Design review of a minibinder against a Phycisphaerales response regulator domain

The binder covered a patch formed by helices and a neighboring loop on a response regulatory domain-containing protein from Phycisphaerales. The patch mixed greasy and charged side chains, and the 82-residue binder lay across it with two helices.

Target sequence, possibly one domain of the protein: MTDDPVMKSQKSILIADASRSNRVMLRKWLERSGYHCQTVETGQQALDALREFPAQVLLLDMKFPDIEGWHVIRMVKRQPLGHRPLIIAVTACAMPGDEARFLNWGCDAYLAKPVDLHRLTQVIDELVVSGDLRSLIA

Starting binder: DEDEDEDDEDLEELLEESQREYIAWKRERIRRKRERLLRNADPKEREKIRAQFRELFREAREHLREIQEFFAELLREYRRRQ

Backbone model:
Amino acid sequence: MTDDPVMKSQKSILIADASRSNRVMLRKWLERSGYHCQTVETGQQALDALREFPAQVLLLDMKFPDIEGWHVIRMVKRQPLGHRPLIIAVTACAMPGDEARFLNWGCDAYLAKPVDLHRLTQVIDELVVSGDLRSLIA
Amino acid sequence: DEDEDEDDEDLEELLEESQREYIAWKRERIRRKRERLLRNADPKEREKIRAQFRELFREAREHLREIQEFFAELLREYRRRQ
Repeated sequence: MTDDPVMKSQKSILIADASRSNRVMLRKWLERSGYHCQTVETGQQALDALREFPAQVLLLDMKFPDIEGWHVIRMVKRQPLGHRPLIIAVTACAMPGDEARFLNWGCDAYLAKPVDLHRLTQVIDELVVSGDLRSLIA
Repeated sequence: DEDEDEDDEDLEELLEESQREYIAWKRERIRRKRERLLRNADPKEREKIRAQFRELFREAREHLREIQEFFAELLREYRRRQ
């Protein structure tokens, strides 16, 4: 009972992206789909916000002016499995092998920029539903 | 105050640019998919292929229309604040 995952804040998303227009666009799009969103603009802000904001999903741009996105992923993975957010990596630099590399780092999904907004919602819905079904069955 | 107005104007311009880039990108993806399939079809199979993509093209056009309305609504929100 006391080990409830971070997912107890249902439909909560932390959006970490250095671009102001991306943060506004993504927040508004996802709020229309019923999600509760917070935005941050640096990698360090993402780490700080995750301590205070119980996000179910972290939507993480891979480029920040302060620290690299993989460092954010590594720090988040230090949390117990039942308490960490699901991580969707987003990148403008879609190099061959990037998806496998991000998944190998522990991301739950990967999206290339420009972010297809309908695909984004589909990926989030699928990740959240899979987690909910596992809880109900167990 | 002028500082508040400058921030809103910059965001509106960035959102307009995002709208144009997103819609162009989405239309180009649809165009390329259609082109690839039609390019590889012989003439007698083209009608079947167009019919098989009818549902996908309809969904893609509906998604594009939804995106256009989304950006229009978003831009109207920020323009009214000026």

All structures and effects on binding described here came from computer prediction, not laboratory measurement. At each step a script made swaps in the binder, and the result was compared with the parent sequence, the best design up to then.

Step 1. Methionine went in place of Leu11, tyrosine of Arg29, isoleucine of Glu66 and tyrosine of Phe71. On the target, the old residues had respectively touched Arg20, Ser21 and Val24; paired with Asp116; contacted Trp29 and hydrogen-bonded to His118; and rested on Met25. The variant was predicted to bind far more weakly and was dropped. It found no reliable pose, and with four contacts altered, no single swap could be blamed.

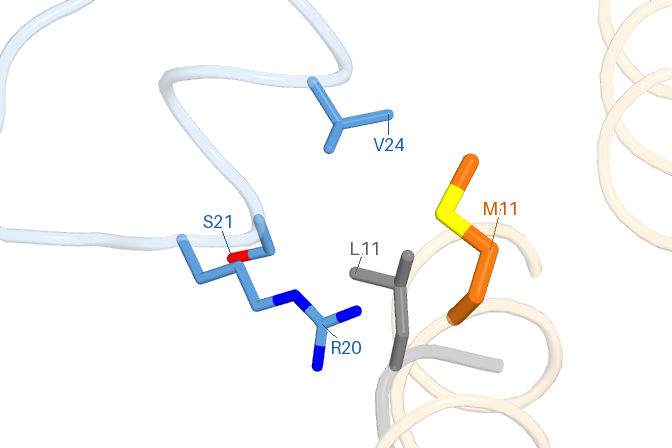
Methionine (orange, new) in place of Leu11 (gray, old), overlaid on the parent pose beside target Arg20, Ser21 and Val24 (blue). The close-ups each come from a single predicted structure, whose polar contacts are dashed; only those that persist from model to model count as bonds in the text.

Step 2. Glutamate in place of Phe70 came with valine in place of Leu74. The ring had covered target Met25, Lys28, Trp29, Arg32 and Leu117, and the leucine had met target Val24 and Lys28. These swaps were predicted to diminish binding sharply and were discarded. No dependable complex emerged, plausibly because a charge faced a largely greasy surface while the neighboring side chain shrank.

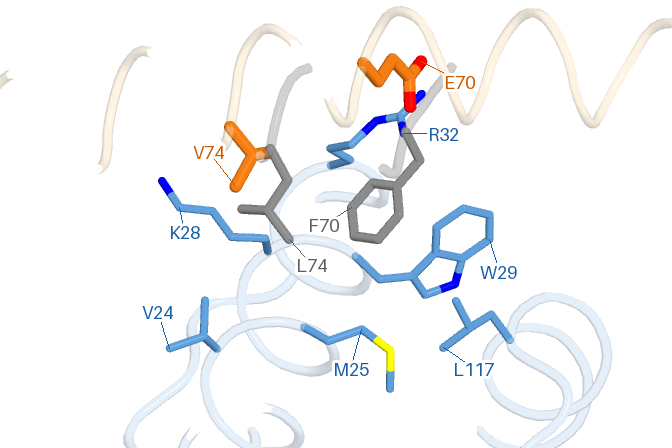
Glutamate in place of Phe70 and valine in place of Leu74, overlaid on the parent pose near target Val24, Met25, Lys28 and Trp29.

Step 3. Alanine stood in place of Glu66, which had contacted target Trp29 and His118, and arginine in place of Glu77, the salt-bridge partner of target Lys28. Much weaker binding was predicted, so the parent stayed. The pose became uncertain. Alanine could not hydrogen-bond to the histidine, and arginine may have repelled the lysine.

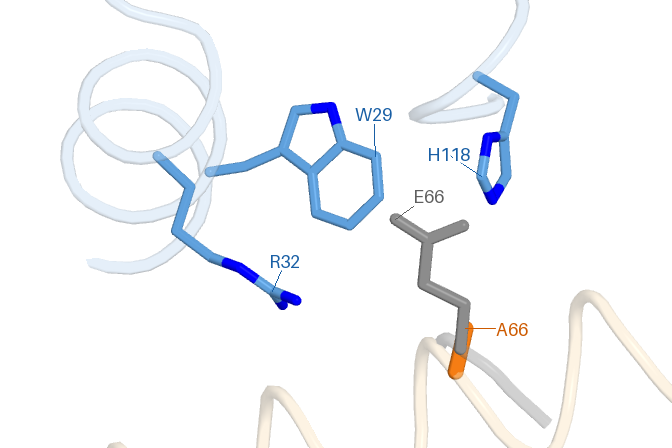
Alanine in place of Glu66, with target Trp29, Arg32 and His118.

Step 4. Leucine was tried in place of Ser18, which had grazed target Ser21, and glutamate in place of His63, which had leaned on target His118. The pair was predicted to boost binding, and this became the parent sequence. Leu18 packed against target Ser21 and Met25, while Glu63 kept the histidine contact. Binder Tyr22 left target Asp116 and gained a hydrogen bond to the backbone of target Val115. Better coverage of the methionine was a likely benefit, though neither swap was tested alone.

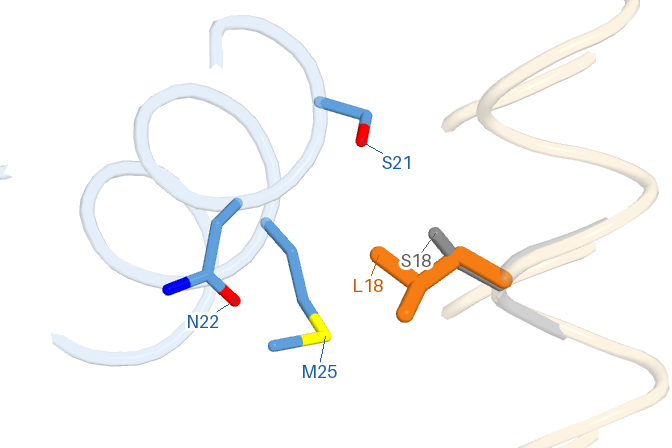
Leucine in place of Ser18, with target Ser21, Asn22 and Met25.

Step 5. This step put serine in place of Glu21 and alanine in place of Arg65, neither of which had steadily touched the target. Predicted binding was essentially unchanged, and the parent was retained. The new side chains also stayed clear of the interface.

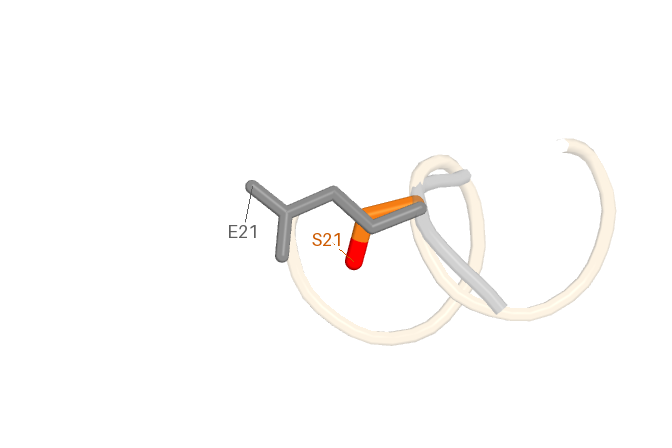
Serine in place of binder Glu21, with no target residue close enough to draw.

Step 6. Valine went in place of Leu11, isoleucine of Leu14, tyrosine of Glu66 and aspartate of Glu77. Their target partners had been, in order, Arg20 and Val24, Ser21 (faintly), Trp29 and His118, and Lys28. The set was predicted to diminish binding greatly and was abandoned. Ile14 settled on target Ser21 and Asp77 kept the salt bridge, but Val11 and binder Tyr78 both lost target Val24. Tyr66 lay on target Trp29 and Arg32, giving up the hydrogen bond to His118. Those losses probably outweighed the new packing.

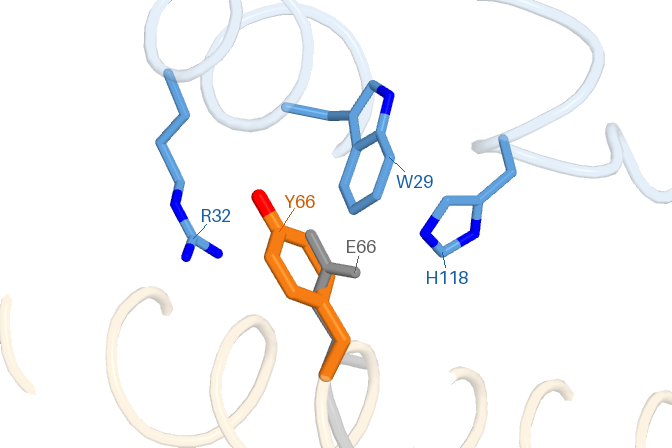
Tyrosine in place of Glu66, with target Trp29, Arg32 and His118.

Step 7. Isoleucine in place of Leu18 was paired with tryptophan in place of Leu74. The first leucine had sat on target Ser21 and Met25, the second on target Val24 and Lys28. This design was predicted to bind much more weakly and went no further. It had no trustworthy pose; either isoleucine's branching near the backbone or tryptophan's bulk may have spoiled the fit.

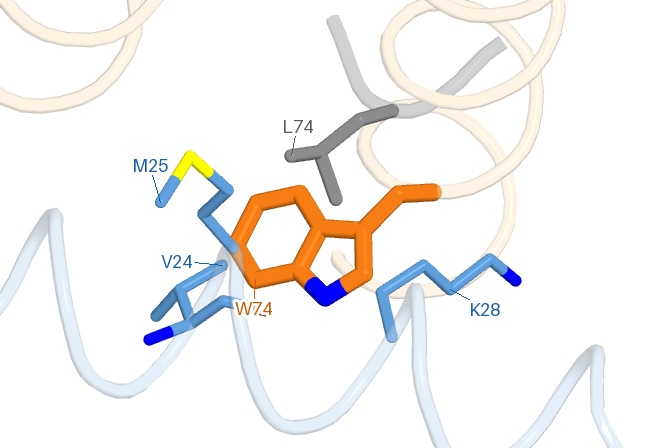
Tryptophan in place of Leu74, overlaid on the parent pose near target Val24, Met25 and Lys28.

Step 8. The swaps were asparagine in place of Asp7, aspartate of Glu63, glutamate of Phe71 and aspartate of Glu73. On the target, Asp7 and Glu73 had only brushed Arg20 and Arg32 respectively, Glu63 had met His118, and Phe71 had covered Met25. Predicted binding fell steeply, leaving the parent in place. No convincing arrangement was found, and a charge against the methionine was the most obvious suspect.

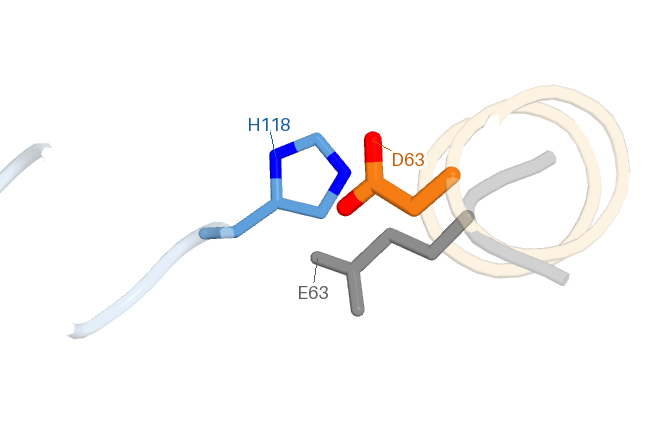
Aspartate in place of Glu63, with target His118.

Step 9. Alanine went in place of both Leu14 and Phe57, aspartate of Glu66 and glutamate of Tyr78. Leu14 had skimmed target Ser21, Phe57 had no steady contact, Glu66 had engaged target Trp29 and His118, and Tyr78 had touched target Val24. The result was predicted to bind more tightly and became the parent sequence. Asp66 kept the hydrogen bond to target His118 and added a salt bridge to target Arg32, a plausible but unisolated source of the gain. The alanines changed little and Glu78 made no steady contact. Binder Leu74 shifted from target Val24 to Met25, and binder Arg81 came near the like-charged target Arg20.

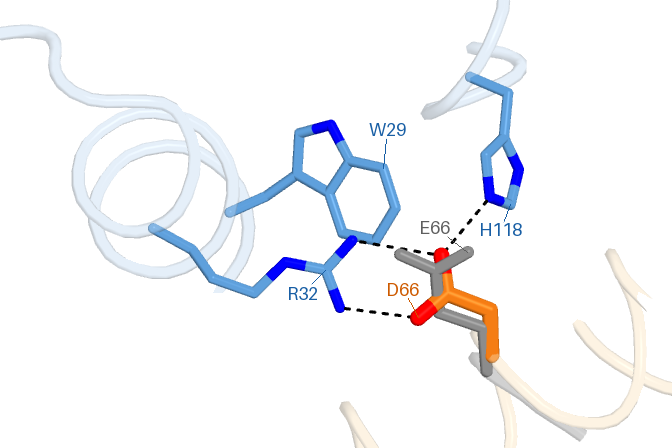
Aspartate in place of Glu66, with target Trp29, Arg32 and His118.

Step 10. Serine was put in place of Asp1, threonine of Ile30, alanine of Ile67 and lysine of Arg81. The first two had lain off the interface, Ile67 had packed on target Trp29, Leu117 and His118, and Arg81 had approached target Arg20. Binding was predicted to stay about level, and the swaps were not kept. Ala67 barely reached the histidine, binder Asp66 stopped packing on it, and Lys81 made no steady contact. The contacts did not explain why so much packing could be spared.

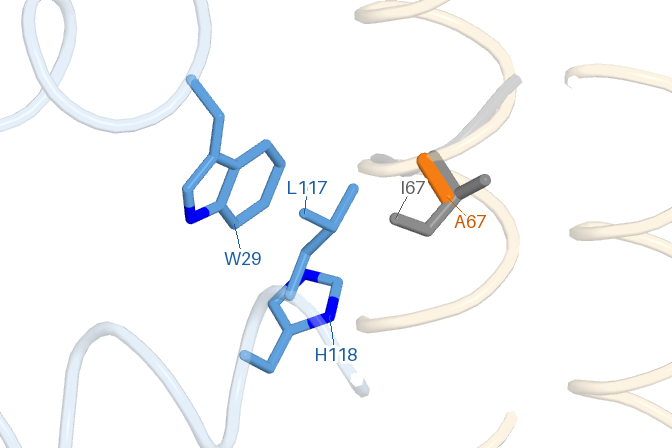
Alanine in place of Ile67, with target Trp29, Leu117 and His118.

Step 11. Lysine in place of Ala14, at the fringe of target Ser21, accompanied alanine in place of Phe70, which had spanned target Met25, Lys28, Trp29 and Leu117. The swaps were predicted to diminish binding and were set aside. Lys14 remained marginal, and Ala70 touched only target Trp29 and Arg32. Binder Glu69 took over the Arg32 salt bridge from Asp66, and binder Glu73 paired with target Lys28, but these apparently could not make up for the ring.

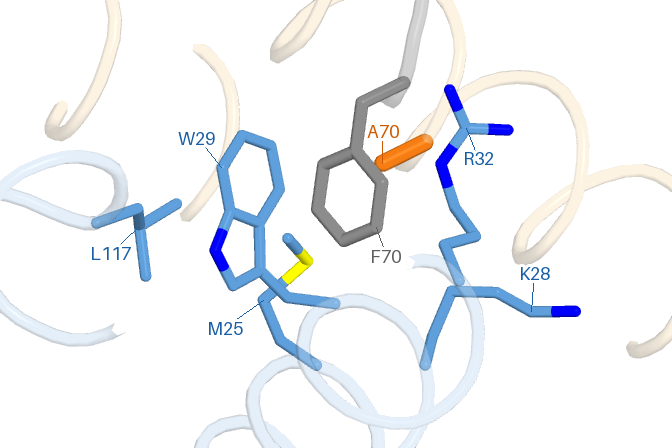
Alanine in place of Phe70, with target Met25, Lys28, Trp29, Arg32 and Leu117.

Step 12. Tryptophan went in place of Asp7, serine of Asp8, glutamine of Glu63 and arginine of Phe70. Asp7 had grazed target Arg20, Asp8 had formed a salt bridge with it, Glu63 had touched target His118, and Phe70 had covered the patch around target Met25 and Trp29. Far weaker binding was predicted, and the parent stood. The model could not place this variant reliably. Arginine beside target Lys28 and Arg32 probably compounded the loss of the ring and the salt bridge.

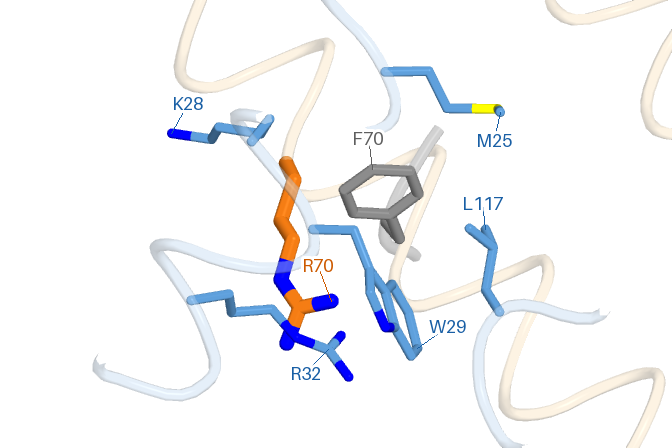
Arginine in place of Phe70, overlaid on the parent pose near target Met25, Lys28, Trp29 and Arg32.

Step 13. The binder received serine in place of Leu18, glutamine of Lys26, asparagine of Arg29 and alanine of its own Arg32. Leu18 had packed on target Ser21 and Met25, Lys26 and Arg29 had both paired with target Asp116, and binder Arg32 had no steady partner. Together they were predicted to diminish binding severely and were rejected. Ser18 scarcely reached the methionine, both salt bridges vanished, and binder Leu15 lost target Val24. A new hydrogen bond from binder Tyr22 to target Asp116 seemed too little compensation.

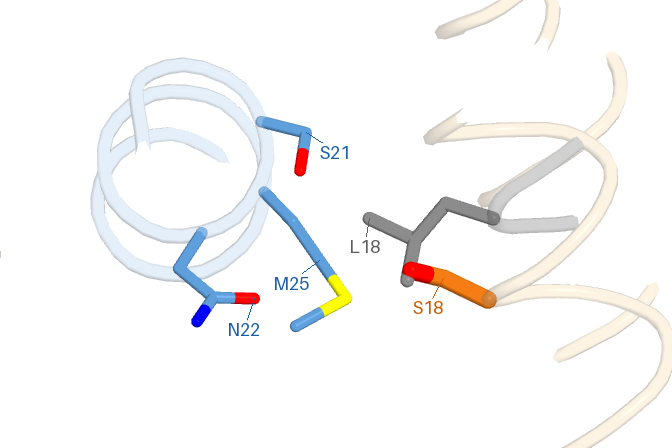
Serine in place of Leu18, with target Ser21, Asn22 and Met25.

Step 14. Leucine was placed at two sites without steady target contact, in place of Arg34 and Asn40. The prediction showed no real change in binding, so the parent continued. Neither leucine found anything on the target to pack against.

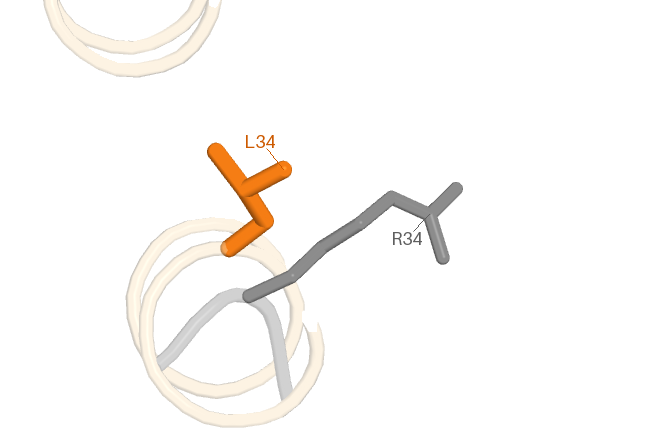
Leucine in place of Arg34, with no target residue in drawing range.

Step 15. Arginine went in place of Glu9, alanine of Gln19, serine of Glu21 and glutamate of Arg76, all without lasting target contacts. The variant was predicted to bind about as tightly as the parent and was not adopted. The new residues made no steady contacts either, which probably explained why even two charge reversals were tolerated.

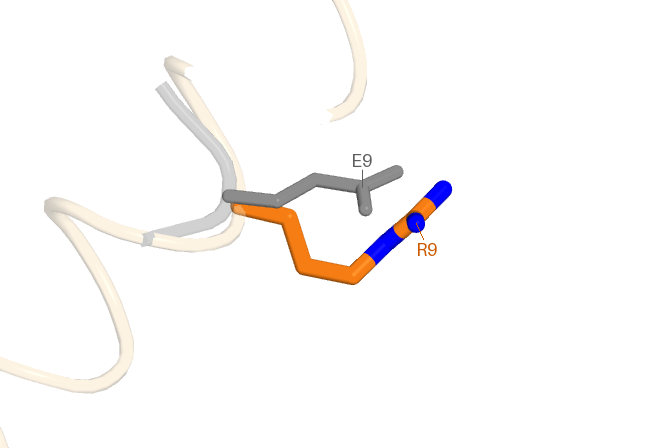
Arginine in place of Glu9, with no target residue near enough to show.

Step 16. Asparagine in place of Asp7, which had brushed target Arg20, was combined with valine in place of Glu77, the partner of target Lys28. Predicted binding held steady, and the parent was kept. Asn7 still brushed the arginine, while Val77 lost the salt bridge. That pairing thus seemed dispensable, suggesting that the trouble in step 3 came from the added positive charge or from Ala66.

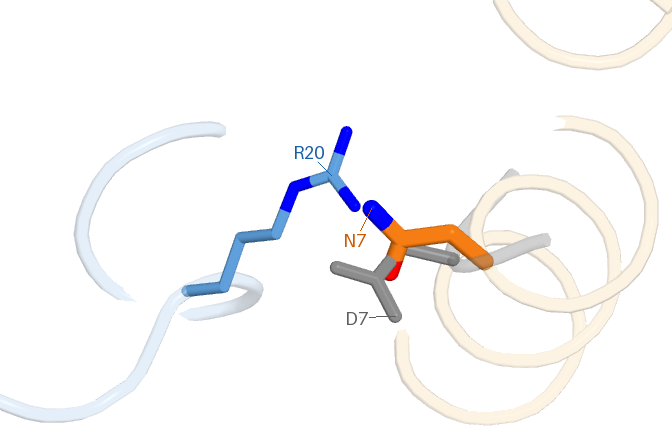
Asparagine in place of Asp7, with target Arg20.

Step 17. Glutamine went in place of Ala14, tyrosine of Trp25, lysine of Arg29 and serine of Glu63. Their target partners had been, in order, Ser21 (lightly), Pro114 and Asp116, Asp116, and His118. The swaps were predicted to leave binding much the same and were not carried forward. Tyr25 and Lys29 preserved the old contacts, presumably because ring replaced ring and the charge was conserved. Gln14 and Ser63 made only light contact. Binder Tyr22 lost its hydrogen bond to target Leu117 but gained packing on target Met25 and Pro114.

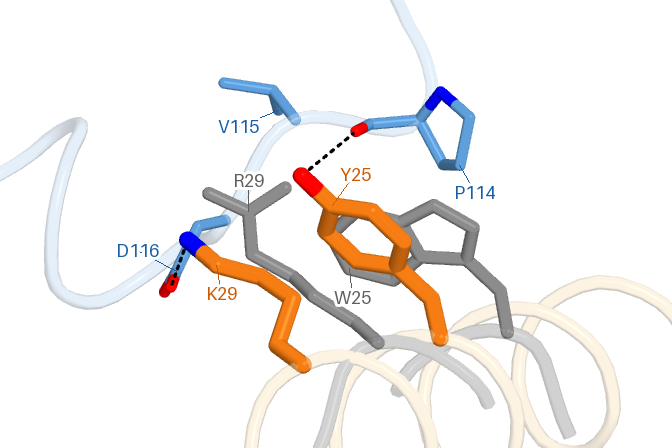
Tyrosine in place of Trp25 and lysine in place of Arg29, with target Pro114, Val115 and Asp116.

Step 18. Lysine in place of Tyr22 came with arginine in place of Lys26. The tyrosine had packed on target Leu117 and hydrogen-bonded to the backbone there and at Val115, and the lysine had paired with target Asp116. This variant was predicted to bind more weakly and was dropped. Arg26 kept the salt bridge, and Lys22 kept the Val115 bond and touched target Met25. However, binder positions 22, 67 and 70 all lost target Leu117, pointing to the missing ring as the likelier cause.

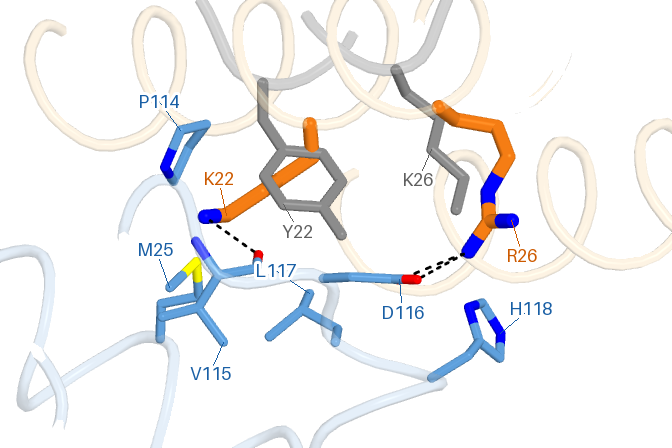
Lysine in place of Tyr22 and arginine in place of Lys26, with target Met25, Val115, Asp116 and Leu117.

The best design overall came from step 9, carrying Leu18 and Glu63 from step 4 together with Ala14, Ala57, Asp66 and Glu78. It was predicted to bind more tightly than the start, with a confidently modelled interface.

Final binder: DEDEDEDDEDLEEALEELQREYIAWKRERIRRKRERLLRNADPKEREKIRAQFRELAREAREELRDIQEFFAELLREERRRQ

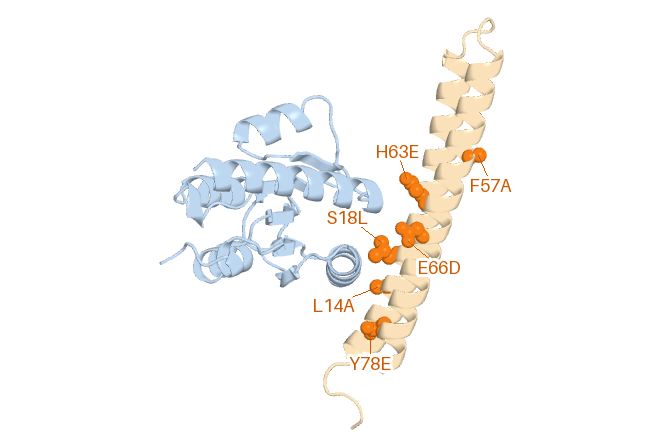
The whole final complex, with the target pale blue, the binder pale orange and side chains that differ from the start as orange spheres.

The predictions favored a nonpolar center over target Val24, Met25, Trp29 and Leu117, supplied by binder Leu11, Leu15, Leu18, Phe70, Phe71 and Leu74. Every variant that replaced Phe70 fared worse, whereas Ile67 could shrink. Along the target loop, they favored tyrosine at binder position 22 for backbone hydrogen bonds, an aromatic ring at 25 against target Pro114, and positive side chains at 26 and 29 facing target Asp116. At binder position 66 they favored an acid able to hydrogen-bond to target His118, with aspartate also pairing with target Arg32.

Because swaps always came in groups, these preferences remained inferences. The changes to avoid, by the same predictions, were charges in the nonpolar center, reshaping the leucines at binder positions 11, 18 and 74, removing the acid at 66, and neutralizing both partners of target Asp116. Swaps confined to positions away from the interface made little predicted difference.